Q: The target is cellulose synthase, or possibly one domain of it: MTSFDPSTLFRARGCSRQWLGFVRALAEEFAAELPEHELATLMARIGRRFAHRHPIGECVALGEVETAANRIWGEVEWGQCRMEEQAGSVEITHAAPPLAVALTGMDWSDGFLAGVYEGWFQQLGMLAGLAVNAERPPAPDLRRLRLARAV

The starting design is a 79-residue minibinder: RRRRRRRRRRRFFIALNIKFLEEDPDVDPEVVEFLKELLEEERDEDDELFRSIFELILDGGDNATLEEVRALVERVRRR

Here is the predicted structure of the unmutated complex.
Amino acid sequence: MTSFDPSTLFRARGCSRQWLGFVRALAEEFAAELPEHELATLMARIGRRFAHRHPIGECVALGEVETAANRIWGEVEWGQCRMEEQAGSVEITHAAPPLAVALTGMDWSDGFLAGVYEGWFQQLGMLAGLAVNAERPPAPDLRRLRLARAV
Amino acid sequence: RRRRRRRRRRRFFIALNIKFLEEDPDVDPEVVEFLKELLEEERDEDDELFRSIFELILDGGDNATLEEVRALVERVRRR
């Protein structure tokens, strides 16, 4: 296939030149000093802090959660998400996050998105025994996360 | 209208939590069925009741029995 890849387009527009070099240097310094599981935990804490500063609001259905999340993502230019209820879980797909461009190859950085969604679901009444975890990305500019029972 | 929307919000998140419990093999299916019946009763302000039930089921890895859940419901609903 030789056609233009839409994920490449999103990647090209995903992070401001003004910040990109700084963000990468910061992330590289963290990666040099901490093991990956600690980095993922740190990113999740940062994500929960982001969710606190950008509260999701009142939602009465998963579609409303998706809409509210996408309003916030649109305001900060962080892509968009889709949420799908499955048996025993909620699957979250996040398209075109600047994180995918800025921190390519740093899988632990997906912990940020996991933390944001977890923080929002906690605001909505999620049980303490549930968690949002990042899964293997389905594509370079896509991220997959899952709300489910913590094992 | 505000009460109706608030009731729908409570029902949605409680139902979602019950679905997560239904997929857990350590949770007694009779408890899950009882919770579904309890939710269908649509009593106002049962949020504290459901939160207490969910905490009982998830606490310490113990499997709550139907008898224990029924006893909790009776205790909380006694006014």

Where does it sit?

A: The binder's first helix lies across a site running from the target's Val60, Ala61 and Leu62, past Leu124 and Leu127, to strands carrying Ser89, Leu130 and Leu147. The binder also forms salt bridges with target Glu64, Glu85 and Arg149. All structures and outcomes here are computed predictions, with no experiment to confirm them. Each mutant is built on, and compared with, the best design so far, called the template.

Q: In helix 1, binder Phe12 rests on target Val60, Ala61 and Leu62, and binder Glu23 on target Ala87 and Gly88. True or false: Phe12Val with Glu23Thr would cost some binding.

A: False; predicted binding is retained, and the template stays. The mutant cannot be placed reliably, so its contacts offer no explanation.

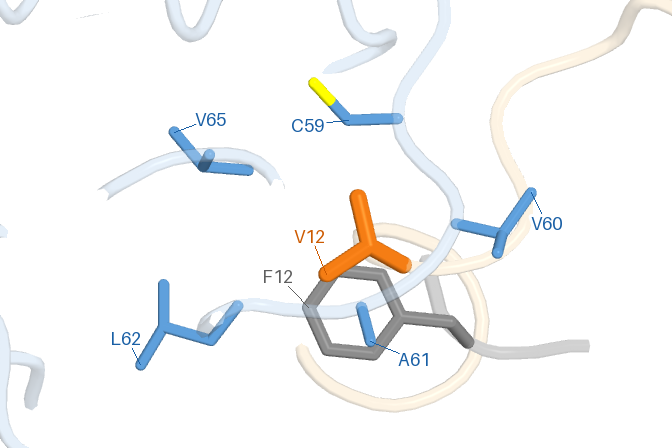
Phe12Val, with the old side chain gray, the new one orange, and target residues including Val60, Ala61 and Leu62 blue. Each close-up shows one of several predicted models, with close polar atoms joined by dashes; the text follows the consensus of the predictions, so the two can differ.

Q: Binder Val27, in a loop, and Leu58, in helix 3, both graze target Arg149. What is the impact of Val27Tyr with Leu58Tyr?

A: Computed binding strength is about the same, and neither change is kept. Where the tyrosines would sit is uncertain.

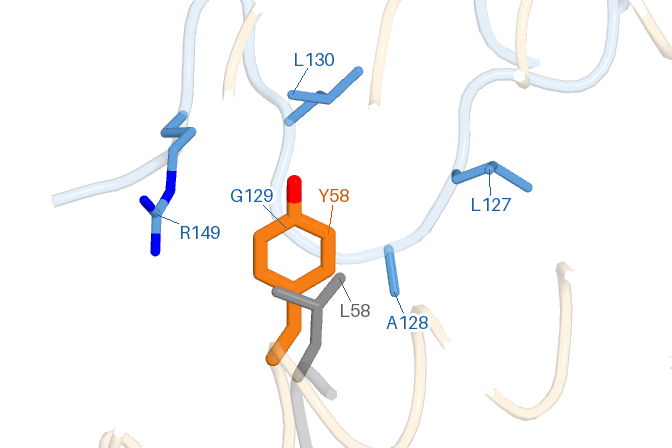
Leu58Tyr beside target Leu127, Gly129 and Arg149.

Q: How would Leu58His, at that same position by target Arg149, alter engagement?

A: It strengthens predicted engagement and becomes the template. His58 settles against target Gly129, where the lack of a side chain may let a compact ring approach the backbone. Binder Phe20 gains contact with target Arg149, while binder Asn17 leaves target Leu127.

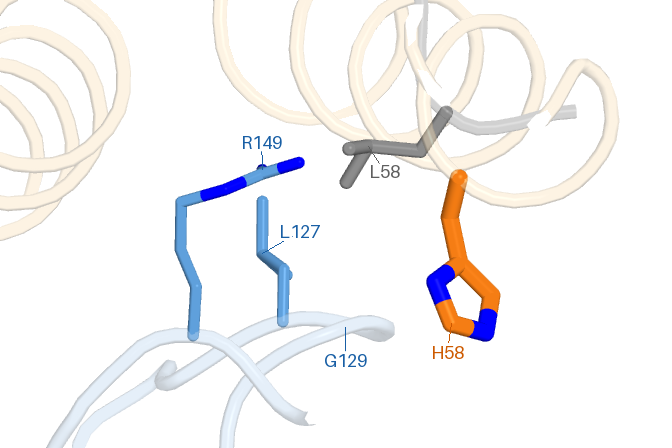
Leu58His with target Leu127, Gly129 and Arg149.

Q: Binder Asp47, in helix 3, has no steady target contact. True or false: Asp47Tyr would cost binding.

A: False; modelled binding holds level, and the change is not adopted. Tyr47 reaches target Leu127, and binder Arg9 shifts from target Val60 to Leu124, hydrogen-bonding to its backbone, with no net benefit.

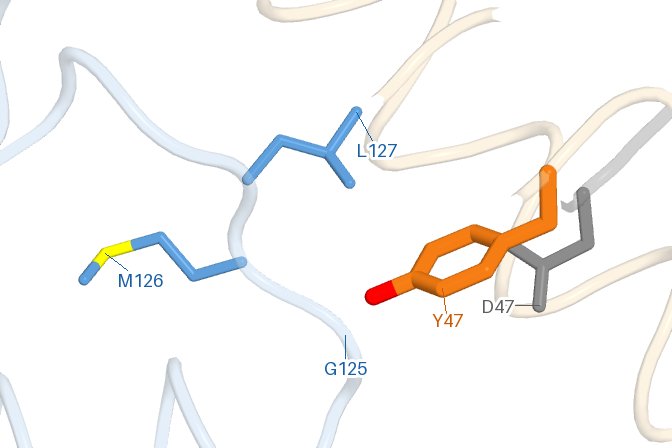
Asp47Tyr near target Gly125, Met126 and Leu127.

Q: In the template, Arg9 of helix 1 leans on target Val60. What does Arg9Leu do to binding strength?

A: Predicted strength decreases, so the change is dropped. No dependable pose emerges, but the position may need a side chain that can form hydrogen bonds.

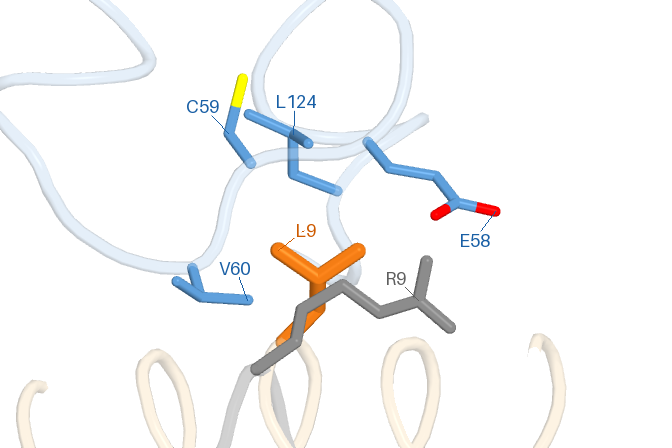
Arg9Leu among target Glu58, Cys59, Val60 and Leu124.

Q: How would Arg9Gln, replacing that same arginine on target Val60, affect engagement?

A: It strengthens computed engagement and is carried forward. Gln9 nestles against target Cys59 and Leu124 and hydrogen-bonds to both backbones, so its amide probably ties together two stretches of the site. Binder Arg6 gains a salt bridge to target Glu58, while binder Arg51 loses target Leu127.

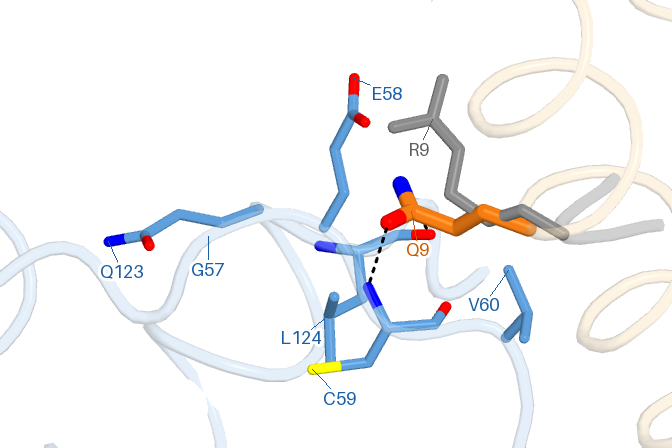
Arg9Gln among target Glu58, Cys59, Val60 and Leu124.

Q: Binder Phe13, in helix 1, touches target Phe121 and Leu124, while binder Arg51, in helix 3, now lacks a steady partner. True or false: Phe13Met with Arg51Glu would cost binding.

A: False; the mutant gains predicted binding and becomes the template. Met13 keeps both contacts and adds target Gly125 and Met126, while binder Glu51 only brushes target Leu127. Binder Phe12, Leu16 and Phe20 pick up target Val65, Val90 and Ala148, respectively. Flexible methionine may fit better than a rigid ring, though the two changes cannot be separated.

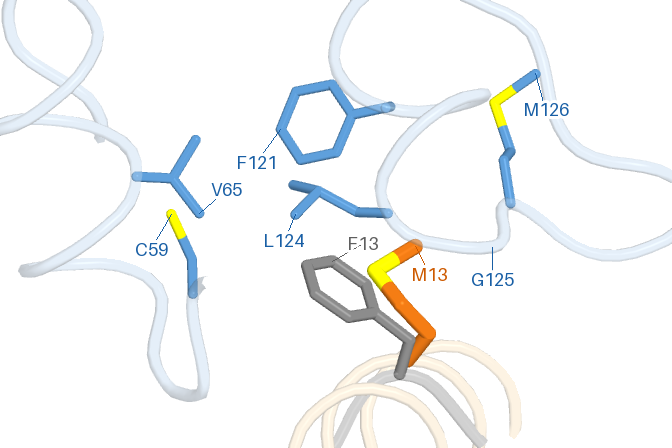
Phe13Met with target Phe121, Leu124, Gly125 and Met126.

Q: Binder Arg6, in helix 1, and Asp62, in a loop, form salt bridges with target Glu58 and Arg149, respectively. What is the impact of Arg6Leu with Asp62Glu?

A: Expected binding strength is essentially unaffected, and the template stands. Leu6 still touches target Glu58, but binder Glu62 has no lasting contact. Neither bridge seems essential.

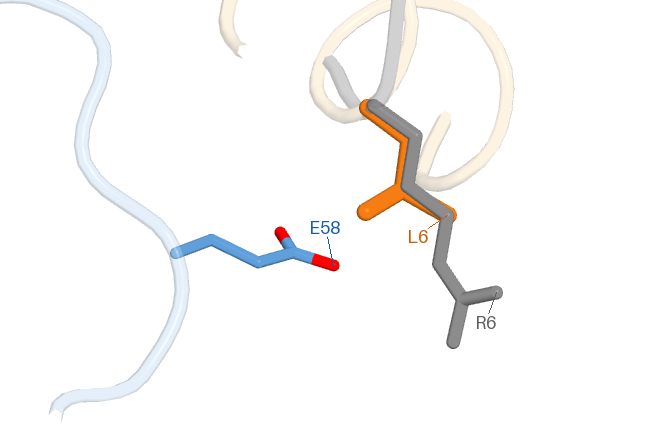
Arg6Leu beside target Glu58.

Q: How would Arg6His with Met13Glu alter engagement? They replace the bridge to target Glu58 and the methionine lying on target Phe121, Leu124, Gly125 and Met126.

A: They greatly weaken predicted engagement and are discarded. The pose is unreliable, but since Arg6 appears replaceable, the likelier cause is a charge forced against a hydrophobic patch.

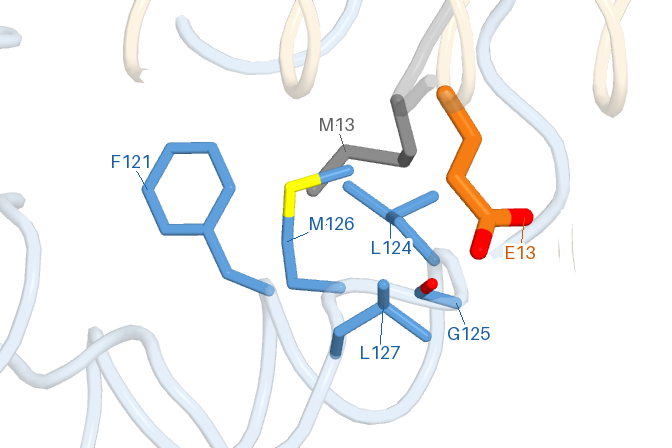
Met13Glu facing target Phe121, Leu124 and Met126.

Q: Binder Phe12 covers target Val60, Ala61, Leu62 and Val65. Binder Phe20, also in helix 1, spans target Gly88 to Val90, Leu130, and Leu147 to Arg149. True or false: Phe12Leu with Phe20Trp would cost binding.

A: True, the predicted loss is large, and both phenylalanines stay. Leu12 loses target Leu62 and Val65; Trp20 loses target Val90, Ala148 and Arg149. Despite some new contacts elsewhere, binder Arg5 lets go of target Val60 and Glu64, and binder Gln9 loses its bond to target Cys59. Leucine may be too small, tryptophan too large, or both.

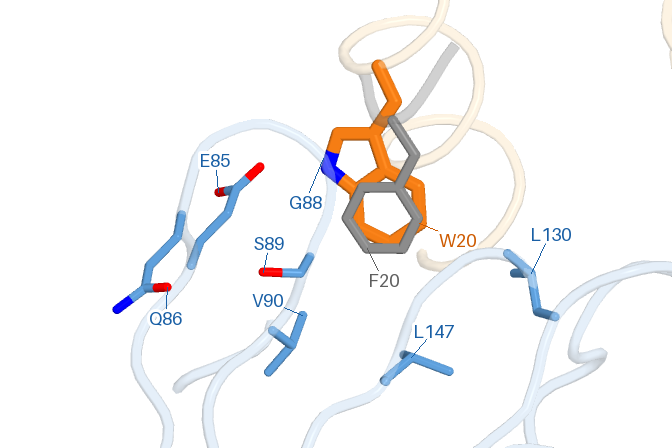
Phe20Trp among target Gly88, Ser89, Leu130 and Leu147.

Q: Binder Glu23 lies against target Ala87 and Gly88. What does Glu23Ala do to binding strength?

A: Computed strength hardly moves, so Glu23 remains. Ala23 touches only target Ala87, suggesting that the long acidic side chain adds little.

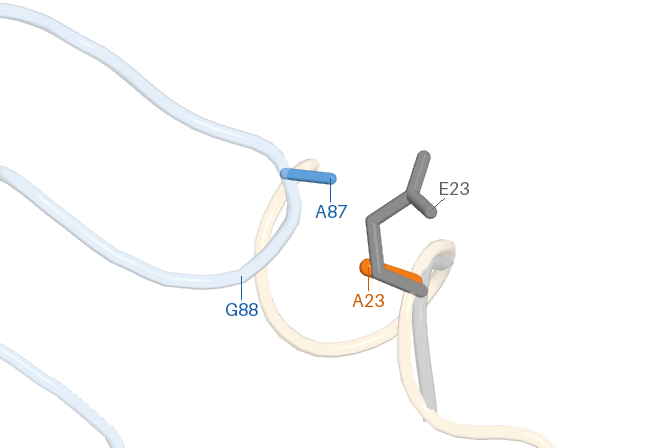
Glu23Ala next to target Ala87 and Gly88.

Q: Binder Lys19, in helix 1, forms a salt bridge with target Glu85. How would Lys19Tyr affect engagement?

A: It sharply weakens modelled engagement and is not kept. Tyr19 lies against target Glu85 and hydrogen-bonds to the backbone of target Gln86, while binder Leu16 loses target Val90. The lost charge or the added bulk could be responsible.

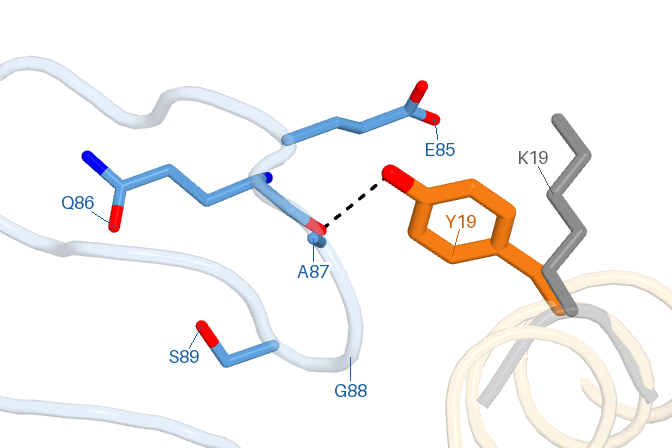
Lys19Tyr near target Glu85, Gln86 and Ala87.

Q: Binder Leu21, in helix 1, presses on target Arg149, and binder Asp47 still has no steady contact. True or false: Leu21Ala with Asp47Tyr would cost binding.

A: False; predicted binding improves, and both enter the template. Ala21 scarcely reaches target Arg149, which binder Asp24 now lies against. Tyr47 meets target Gly125 and Leu127, hydrogen-bonding to the Gly125 backbone, and binder Asn17 regains target Leu127. Asp47Tyr alone is neutral on an earlier template, so the gain may depend on Ala21 or on the intervening changes.

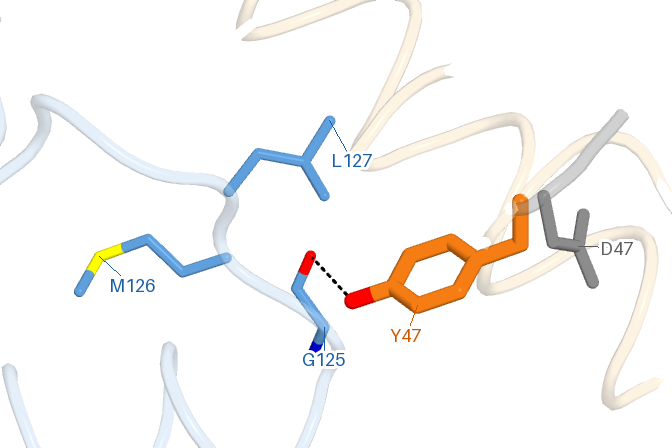
Asp47Tyr alongside target Gly125, Met126 and Leu127.

Q: Binder Leu39, in helix 2, has no steady contact, and binder Glu51 now rests on target Leu127. What is the impact of Leu39Tyr with Glu51Ala?

A: Predicted binding strength increases, and both are kept. Tyr39 finds no regular target partner and Ala51 only skims target Leu127, so their own contacts do not explain it. Binder Asn17 gains a hydrogen bond to the backbone of target Ala128, while binder Leu16 and Phe20 leave target Val90, perhaps reflecting a small shift in seating.

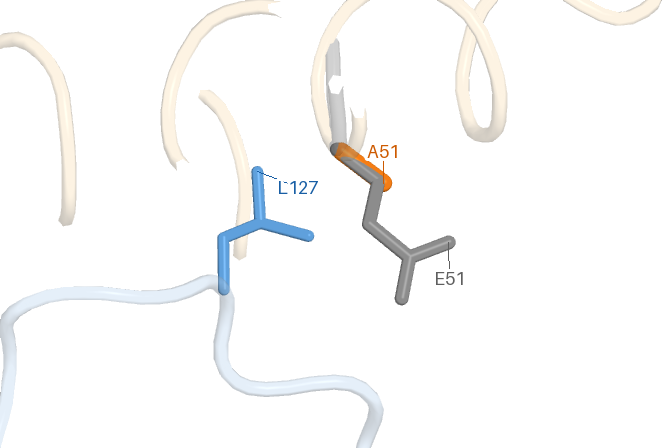
Glu51Ala beside target Leu127.

Q: Binder Arg8, in helix 1, touches target Val60; binder Leu72, in helix 4, makes no consistent contact. How would Arg8Glu with Leu72Val alter engagement?

A: They leave computed engagement about level, and the template stays. Glu8 still touches target Val60 and Val72 remains uninvolved, so charge at binder position 8 seems unimportant.

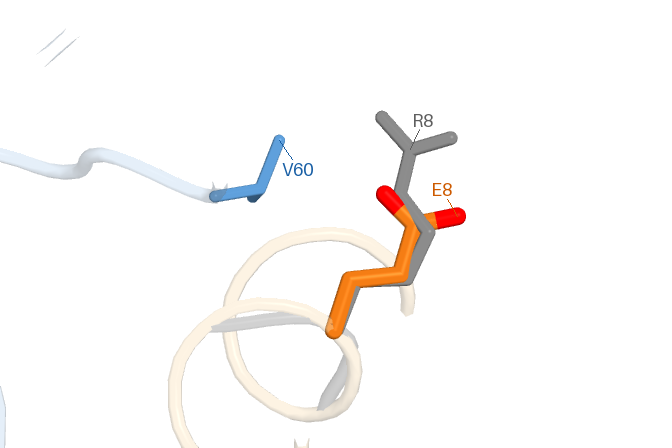
Arg8Glu next to target Val60.

Q: Binder Gln9 bonds to the backbones of target Cys59 and Leu124, and binder Glu55, in helix 3, grazes target Ala128. True or false: Gln9Leu with Glu55Trp would cost binding.

A: True, much predicted binding is lost, and neither is adopted. There is no trustworthy pose. Leucine cannot make glutamine's side-chain hydrogen bonds, which fits the Arg9Leu result, though the tryptophan may contribute.

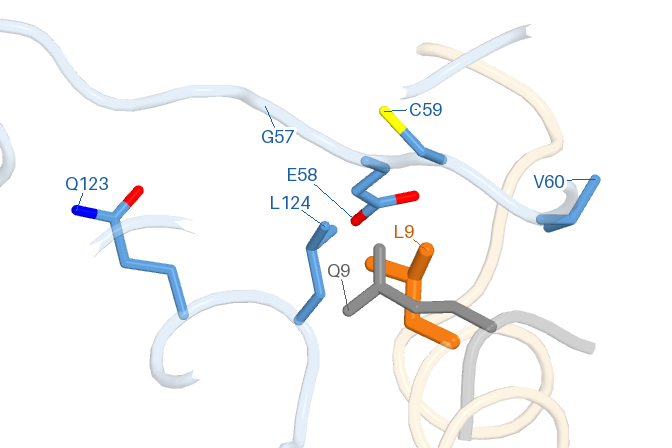
Gln9Leu among target Cys59, Val60 and Leu124.

Q: What does Gln9Arg do, returning arginine to that spot between target Cys59 and Leu124?

A: Modelled binding strength decreases, so Gln9 stays. Arg9 keeps the bond to target Leu124 and forms a salt bridge with target Glu58, but misses Cys59; binder Ile14 also loses target Leu127. Holding both backbones appears more valuable than the charge pair.

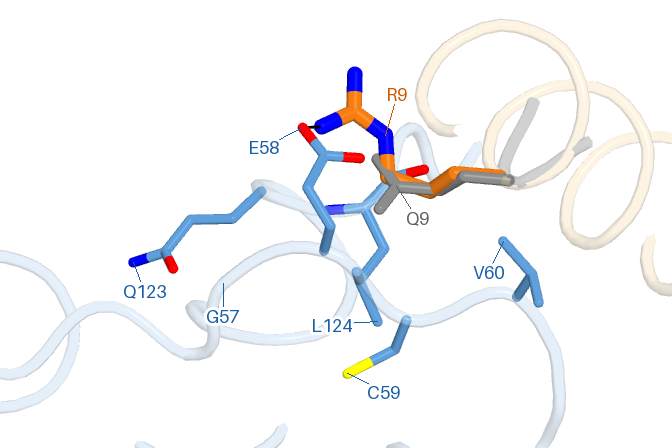
Gln9Arg with target Glu58, Cys59 and Leu124.

Q: In helix 1, binder Ile14 contacts target Leu127, and binder Glu23 contacts target Ala87 and Gly88. How would Ile14Leu with Glu23Ser affect engagement?

A: They weaken predicted engagement and are dropped. Leu14 hardly reaches target Leu127, while Ser23 hydrogen-bonds to the backbone of target Gly88. Binder Arg5 and Leu16 gain contacts, but binder Asn17 loses its bond to target Ala128, and binder Tyr47 its packing against target Gly125. Since position 23 tolerates alanine, altered shape at position 14 is the likelier, though unproven, cause.

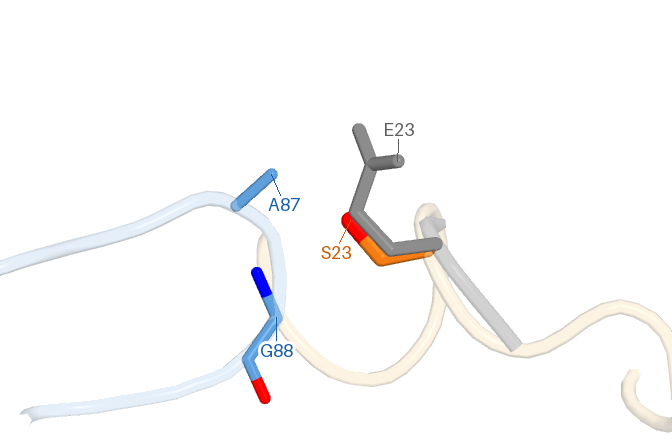
Glu23Ser beside target Ala87 and Gly88.

Q: Binder Arg1, at the chain's tip, has no steady contact, and binder Lys19 pairs with target Glu85. True or false: Arg1Ser with Lys19Ala would cost binding.

A: False; predicted binding is retained, and the template is unchanged. Ala19 only brushes target Glu85, and binder Met13 and Ile14 lose target Phe121 and Leu127, respectively. The salt bridge looks dispensable, which points to bulk as the trouble with Lys19Tyr.

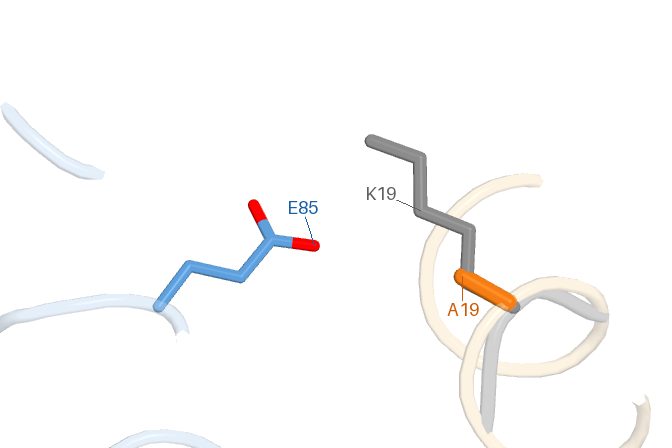
Lys19Ala near target Glu85.

Q: Which design is best overall?

A: The template carrying Arg9Gln, Phe13Met, Leu21Ala, Leu39Tyr, Asp47Tyr, Arg51Ala and Leu58His. It is predicted to bind far better than the start, with a confidently modelled interface. Its sequence is: RRRRRRRRQRRFMIALNIKFAEEDPDVDPEVVEFLKELYEEERDEDYELFASIFELIHDGGDNATLEEVRALVERVRRR

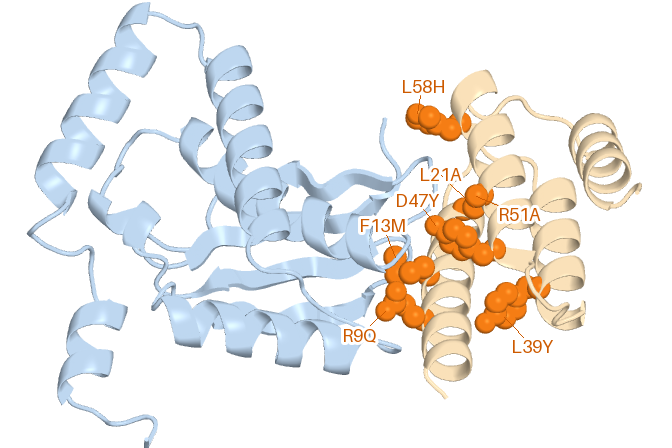
The whole final complex, with the target pale blue, the binder pale orange, and side chains that differ from the start as orange spheres.

Q: What does this target want from a binder?

A: The predictions favor a helix that combines closely fitted hydrophobic side chains with hydrogen bonds to the target's backbone. Binder Phe12 covers the target's Val60 patch, Met13 its Phe121 and Leu124 patch, and Phe20 its strands around Leu130 and Leu147, though those preferences come from paired changes. Single changes support glutamine at binder position 9, linking target Cys59 and Leu124, and histidine at 58, against target Gly129. Binder Ile14, Asn17, Tyr47 and Phe54 gather around target Leu127, with the asparagine and tyrosine adding backbone bonds nearby.

The salt bridges from binder positions 6, 19 and 62 seem to matter less. The predictions disfavor leucine or arginine at binder position 9 and tyrosine at 19. With less certainty about the individual culprit, they also argue against a charge at 13, leucine at 14, and shrinking Phe12 while enlarging Phe20.